Q: The target is hemin binding protein from Gammaproteobacteria: MMFKSKLATFVGALVLAGSSFAAQGIPQSCPGINAIQSEGLPNAGEIFQGMYLAYNVSNYATPSNWVFIMGPVMADSEEMALESSNGLLATMSGTPEPQNDNEGNWICEYDTNEPNVAALAIQADDMISPLRMARYLRRAH

The starting nanobody, numbered sequentially, is: QVQLVESGGGLVQAGGSLRLSCAASGFTYRIFLMAWYRQAPGKEREWVAAIKTRTGRTKYADSVKGRFTISRDNAKNTVYLQMNSLKPEDTAVYYCYVFSRFLYWGQGTQVTVSA

Structure prediction before any mutation:
């Protein structure tokens, strides 16, 4: 869905995710591209002046909860960053396998047509969770 | 603690060269993207060059294409920006950034190109 308010998105995810983080196992597969594209990127935050990350939190029809992140994108506003990022999302490709990052995070790396933009799904946990993503974006600025 | 340490900036005459380095240290997890951007006083910031670590694909801003080369040392998590044929309009603070689990950036290094 949609450009819903950041608060509504996070509140919904926090309620559901609060019950599931401790129960998550090692992911057996990454979110599919179609699932990611169908939900789109409803949230963006400025991490440095004029530089944004866009993200969504979802299980993407997998047993795991994920934070999908695309960025960085240069933009004059959050609205423009979302528009740009959702445009890039349409060109995303790849069928990655989950990879451990040596700190216990499970990460899926997708390809974009823009070498200066990364696209990642990270299994949500206490270190990468909806609440922590919001705090990261506020603190990074 | 992950740290980014930039070096190689300085004063150089037009037509000269500089090599910027950005050493990423203190991390134990994968870096997916390494890049440079710059900002001159009173100007909007401009991304300069980026490299994807998995594929090695690079992209350059049109203003530096053919003059600048981004590269990385796979063994040291260090990204370089070789800047040749420097022009006064290349004068700026140059920042590196890396994308890993989060985005990290350095404090910048000044490049000044005199006429």
């Amino acid at each position: 869905m949609m450009f819903k308010s950041k608060l509504a998105t996070f509140v919904g995810a926090l309620v559901l995710a609060g019950s599931s983080f401790a129960a998550q196992g090692i992911p057996q597969s990454c979110p599919g591209i179609n699932a990611i594209q169908s939900e789109g990127l409803p949230n963006a935050g400025e991490i440095f002046q004029g530089m944004y990350l866009a993200y969504n939190v979802s299980n993407y029809a997998t047993p795991s909860n994920w934070v999908f992140i695309m960025g960085p994108v240069m933009a004059d506003s959050e609205e423009m960053a979302l528009e740009s990022s959702n445009g890039l999302l349409a060109t995303m490709s790849g069928t990655p396998e989950p990879q451990n990052d040596n700190e216990g995070n499970w990460i899926c790396e997708y390809d974009t047509n823009e070498p200066n933009v990364a696209a990642l799904a990270i299994q949500a946990d206490d270190m990468i969770s909806p609440l922590r993503m919001a705090r990261y974006l506020r603190r990074a600025h | 603690q992950v740290q980014l340490v930039e070096s190689g900036g300085g004063l150089v005459q037009a037509g000269g060269s500089l090599r910027l380095s950005c050493a990423a240290s203190g991390f134990t997890y994968r870096i997916f993207l390494m890049a440079w951007y710059r900002q001159a006083p009173g100007k909007e910031r401009e991304w300069v060059a980026a490299i994807k670590t998995r594929t090695g694909r690079t992209k350059y801003a049109d203003s530096v294409k053919g003059r600048f080369t981004i590269s990385r040392d796979n063994a040291k998590n260090t990204v370089y920006l070789q800047m040749n044929s420097l022009k006064p309009e290349d004068t700026a603070v140059y920042y590196c950034y890396v994308f890993s689990r989060f985005l990290y950036w350095g404090q910048g290094t000044q490049v000044t190109v005199s006429a």

A: All structures and binding changes here are computed predictions, not measurements.

Q: What does F32→G/R54→H/R101→Y/F102→Y do to the nanobody?

A: Predicted binding is greatly reduced. In the parent sequence, F32 rests against target I107, E109 and L120, and F102 against I128, M133 and Y136. Binder R54 forms salt bridges with target E109 and D111, and R101 with E103. The variant has no reliable pose, but losing a ring and both charges plausibly costs packing and attraction.

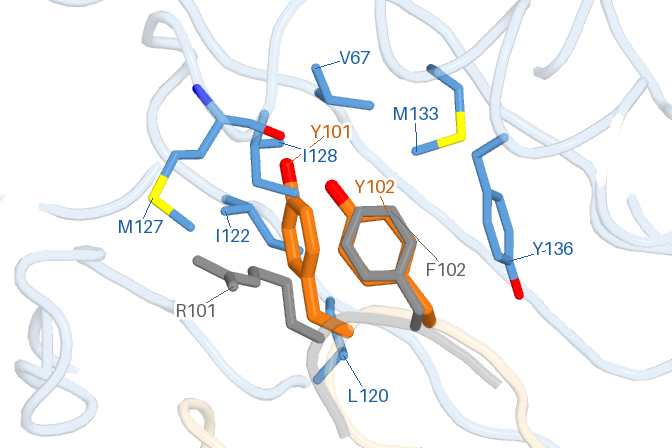
R101→Y/F102→Y overlaid on the parent pose near target I128, M133 and Y136, with old side chains gray, new ones orange and target residues blue. Only one of the repeated predictions is pictured each time, with dashes for its possible hydrogen bonds; a bond that most other predictions lack is treated as absent in the text.

Q: What about K52→R/S100→D?

A: Predicted binding is essentially unchanged, so the parent sequence stays. In CDR2, R52 trades lysine's hydrogen bond to target T112 for a salt bridge with E109, still touching P115 and the V117 backbone. In CDR3, S100 only grazes target L120, and aspartate finds no lasting partner.

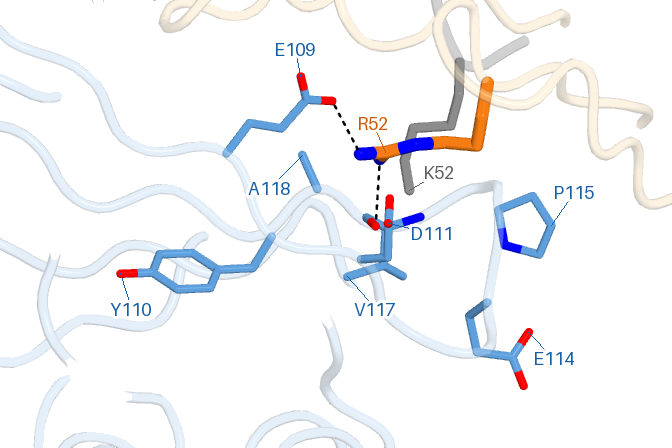
K52→R beside target E109, P115 and V117.

Q: And Y29→F/L33→R/K52→R/L103→F?

A: This is predicted to be very damaging, with no dependable placement. Binder L33 normally sits against target N116 and V117, and L103 against I47 and P72. Larger replacements may crowd these spots, though no single mutation can be blamed.

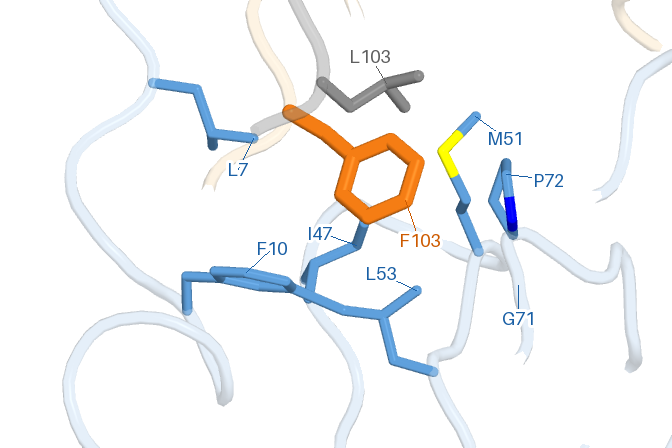
L103→F near target I47, M51 and P72.

Q: How does A50→D/F99→I fare?

A: The predicted effect is strongly negative, and the new contacts are uncertain. Isoleucine may underfill the hydrophobic patch of target L53, A118 and L120 that binder F99 covers. Aspartate also adds charge where the small A50 meets target N116.

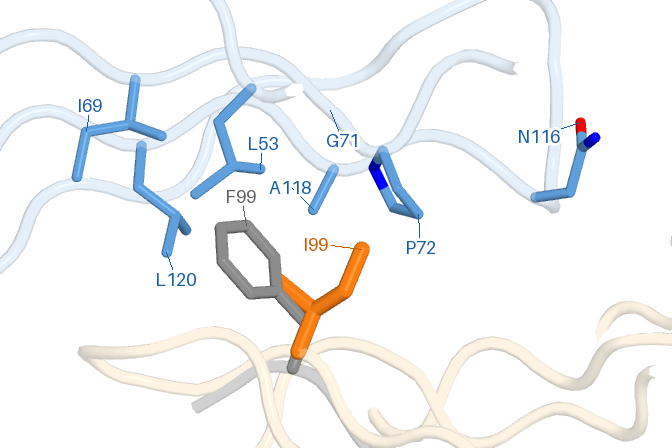
F99→I overlaid on the parent pose near target L53, A118 and L120.

Q: What happens with L33→G/F102→Y?

A: Predicted binding is sharply reduced, and no convincing complex emerges. Glycine removes the CDR1 side chain touching target N116 and V117 and may loosen the loop, while tyrosine adds a hydroxyl to a ring with largely hydrophobic neighbours.

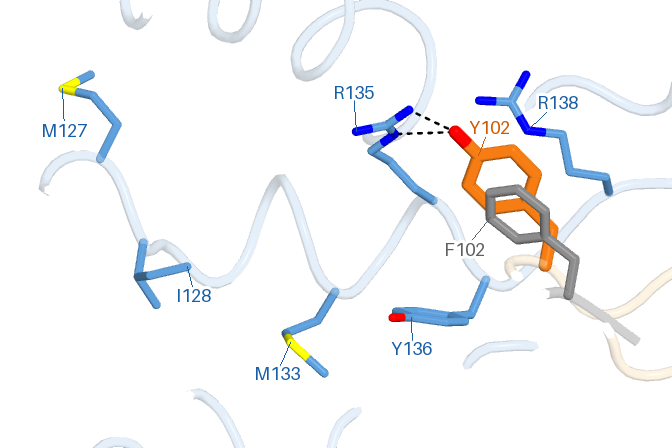
F102→Y near target I128, M133 and Y136.

Q: And Y29→F/L33→N/K52→R/F99→E?

A: The predicted effect is severely negative. The pose is unresolved, but putting glutamate against target L53 and L120 would probably bury an unpaired charge. Binder position 33 loses its hydrophobic side chain too.

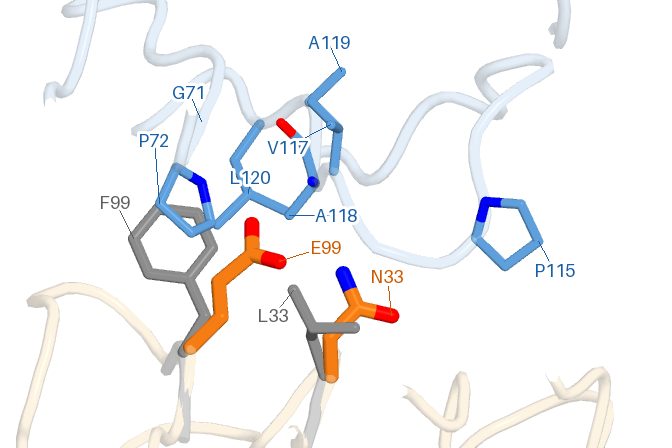
F99→E/L33→N overlaid on the parent pose near target V117, A118 and L120.

Q: What does T28→S/R57→Y/Y97→T/F102→Y do?

A: Predicted binding is reduced. Binder S28 keeps a hydrogen bond to target E103 but loses the one to N102, and Y57 lacks arginine's bond to the target T112 backbone. Framework T97 gives up packing against target M51 and P72, while Y102 shifts toward target R139 and A140. These losses may add up.

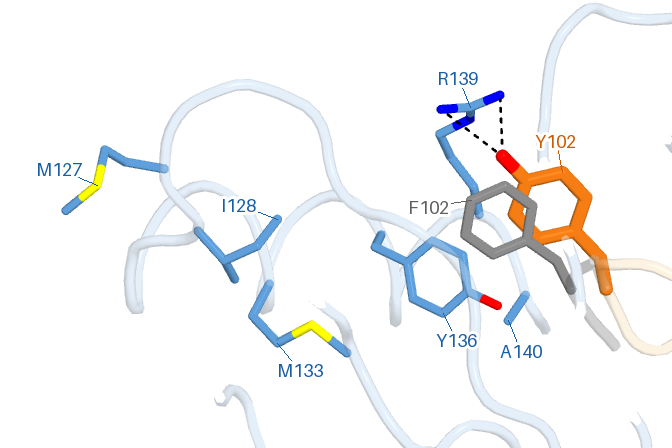
F102→Y among target I128, Y136, R139 and A140.

Q: How about F99→Y/F102→I?

A: The pair is predicted to be highly damaging, leaving no trustworthy pose. Both CDR3 phenylalanines meet hydrophobic target surfaces, so a hydroxyl near target L53 and L120, or a missing ring beside Y136, could be responsible.

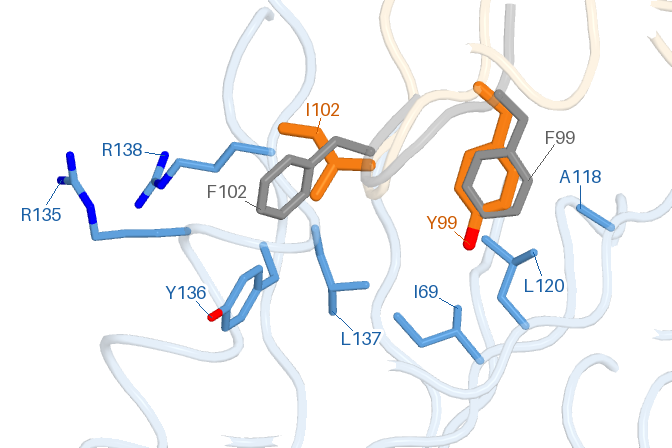
F99→Y/F102→I near target A118, L120 and Y136.

Q: And F32→N/L33→A/R101→K/L103→P?

A: Predicted binding is greatly reduced, and the nanobody cannot be placed reliably. CDR1 loses hydrophobic bulk. Binder L103 normally touches target I47 and P72 and bonds to Y136 through its backbone, an arrangement proline might distort. Lysine keeps the charge at 101 but has fewer hydrogen-bond donors.

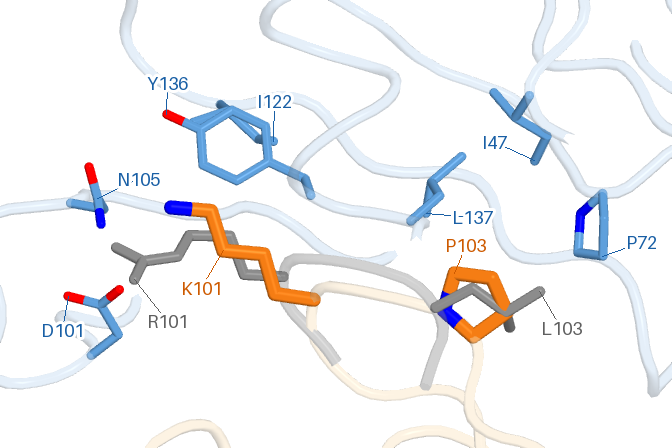
R101→K/L103→P near target I47, P72, D101 and Y136.

Q: What comes of F32→L/R57→K?

A: Predicted binding is improved, and this variant becomes the parent sequence. Binder L32 keeps only target E109 as a partner, and K57 loses the bond to the target T112 backbone, so their own contacts do not explain the gain. It may come from binder Y29, which now lies against target I107 and hydrogen-bonds to E109.

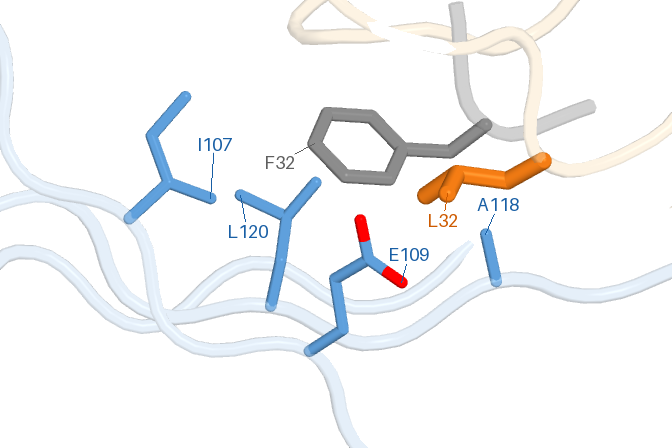
F32→L beside target I107, E109 and L120.

Q: What about T28→L/Y29→F?

A: The predicted effect is negative. Both CDR1 hydroxyls disappear, along with the hydrogen bonds from T28 to target E103 and from Y29 to target E109. Leucine finds no stable contact, and phenylalanine moves to target N100, D101 and N102. This acidic edge seems to prefer polar partners.

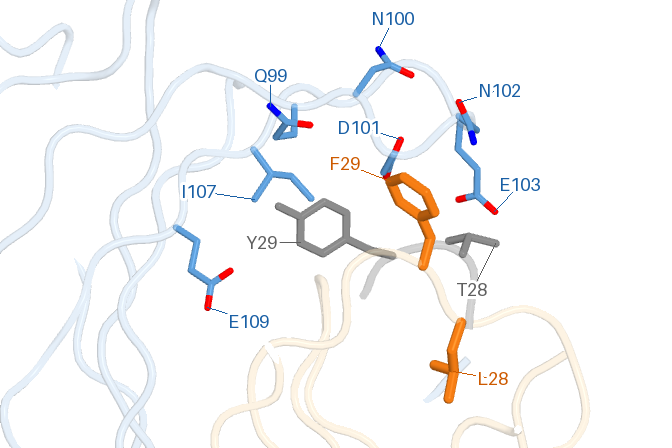
T28→L/Y29→F near target D101, E103 and E109.

Q: And I51→L/S100→D/R101→Y/F102→N?

A: Predicted binding is heavily reduced, with no credible pose. Binder I51 and S100 hardly reach the target. Likelier causes are the loss of R101's salt bridges to target D101 and E103, and of the F102 ring against target Y136.

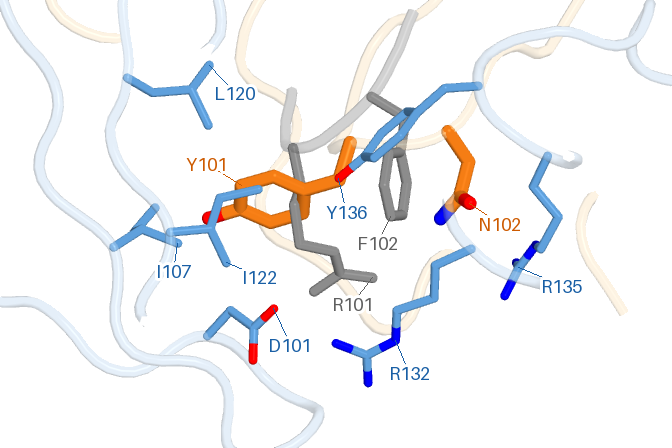
R101→Y/F102→N near target D101, I107, I122 and Y136.

Q: How does I51→P/T58→A turn out?

A: It is predicted to be damaging. Both original CDR2 residues merely brush target P115, and neither replacement holds a contact, yet the nanobody docks differently. The effect may be indirect, perhaps through proline reshaping the backbone.

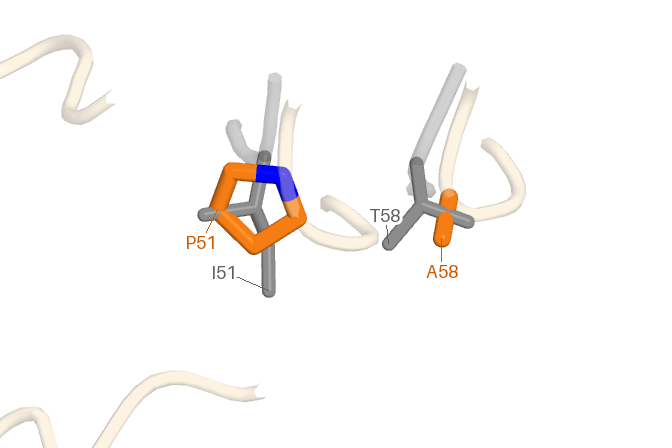
I51→P/T58→A, with the old binder overlaid on the new pose and no target residue close enough to draw.

Q: What does Y29→N/L32→F/K52→R/S100→D do?

A: The predicted effect is positive, making this the parent sequence. Binder N29 gives up tyrosine's bond to target E109 for bonds to E103 and the N102 backbone. Restored F32 regains target I107 and L120, R52 forms a salt bridge with target E109, and D100 has no steady partner. K52→R/S100→D is merely tolerated in the starting sequence, so the benefit may depend on the combination.

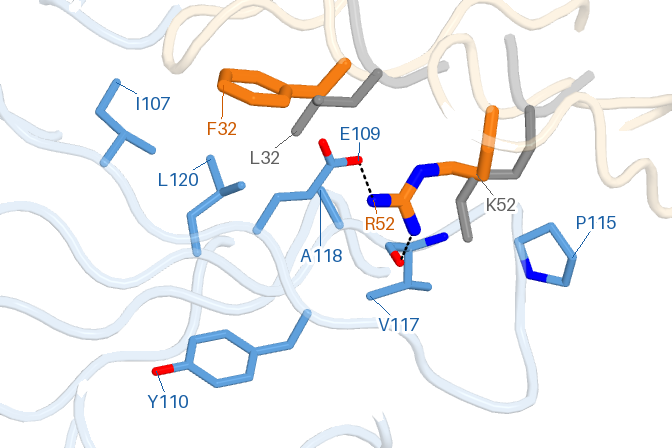
K52→R/L32→F beside target I107, E109, V117 and L120.

Q: And K59→N/Y97→N?

A: This pair is predicted to be advantageous and is carried forward. Binder N59 replaces a salt bridge to target E114 with hydrogen bonds to E114 and N116, suggesting that a short amide suits this loop. N97 lets go of target M51, which binder L103 and W105 now touch. Binder R101 regains its bridge to target D101, although N29 loses its hydrogen bonds. Neither mutation can be credited alone.

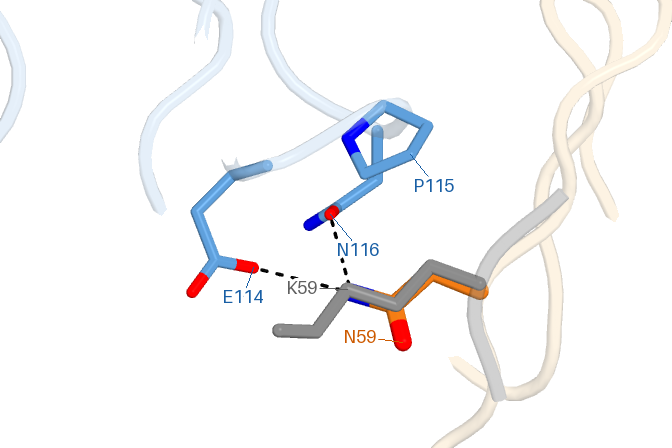
K59→N beside target E114, P115 and N116.

Q: What happens with R30→Y/L103→E?

A: Predicted binding is greatly reduced, and the geometry is uncertain. Tyrosine cannot keep R30's salt bridge to target E109, and glutamate would bring charge against hydrophobic target I47 and M51. Either could be costly.

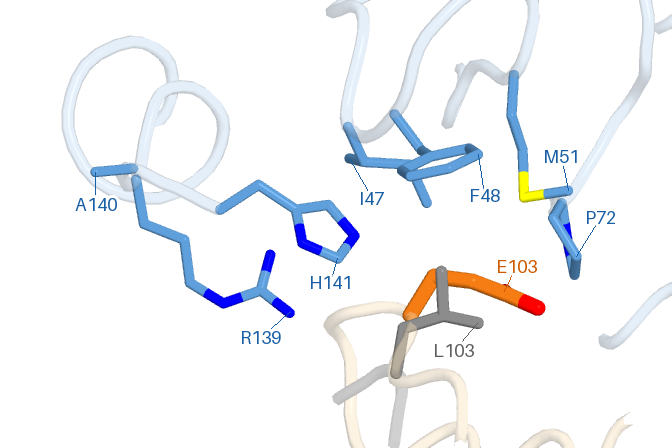
L103→E near target I47, M51 and A140.

Q: Which design is best overall?

A: The one carrying Y29→N/K52→R/R57→K/K59→N/Y97→N/S100→D. Its predicted binding is much improved over the start, and its interface is modelled with confidence.

Its sequence is: QVQLVESGGGLVQAGGSLRLSCAASGFTNRIFLMAWYRQAPGKEREWVAAIRTRTGKTNYADSVKGRFTISRDNAKNTVYLQMNSLKPEDTAVYYCNVFDRFLYWGQGTQVTVSA

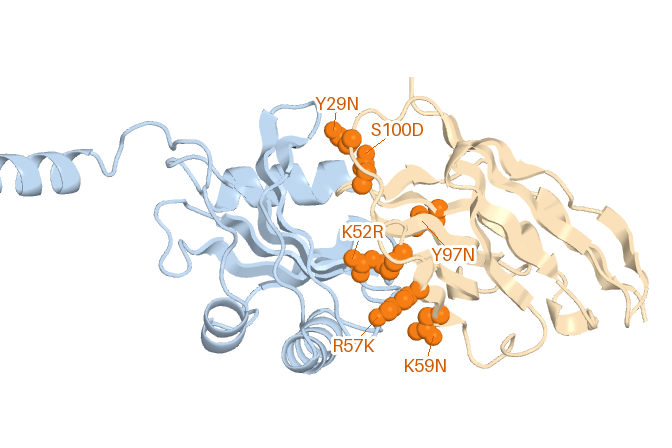
The whole final complex, with the target pale blue, the binder pale orange and side chains that differ from the start as orange spheres.

Q: What does this target want from a binder?

A: The predictions favor positive charges facing its acidic residues: binder R30, R52 and R54 around target E109 and D111, and R101 at target D101 and E103. Small polar side chains suit binder positions 28, 29 and 59.

They also favor hydrophobic packing, with binder F32 on target I107 and L120, L33 on V117, F99 on L53 and A118, F102 on Y136, and L103 on I47 and M51. Framework Y37, R45 and W105 cover the region around target F48 and M51.

Mutations come in groups here, so individual rules are inferences. Still, the predictions argue against replacing binder L33 or F99, putting charge or proline at 103, putting proline at 51, making both 28 and 29 nonpolar, or removing the arginines that face the target's acidic side chains.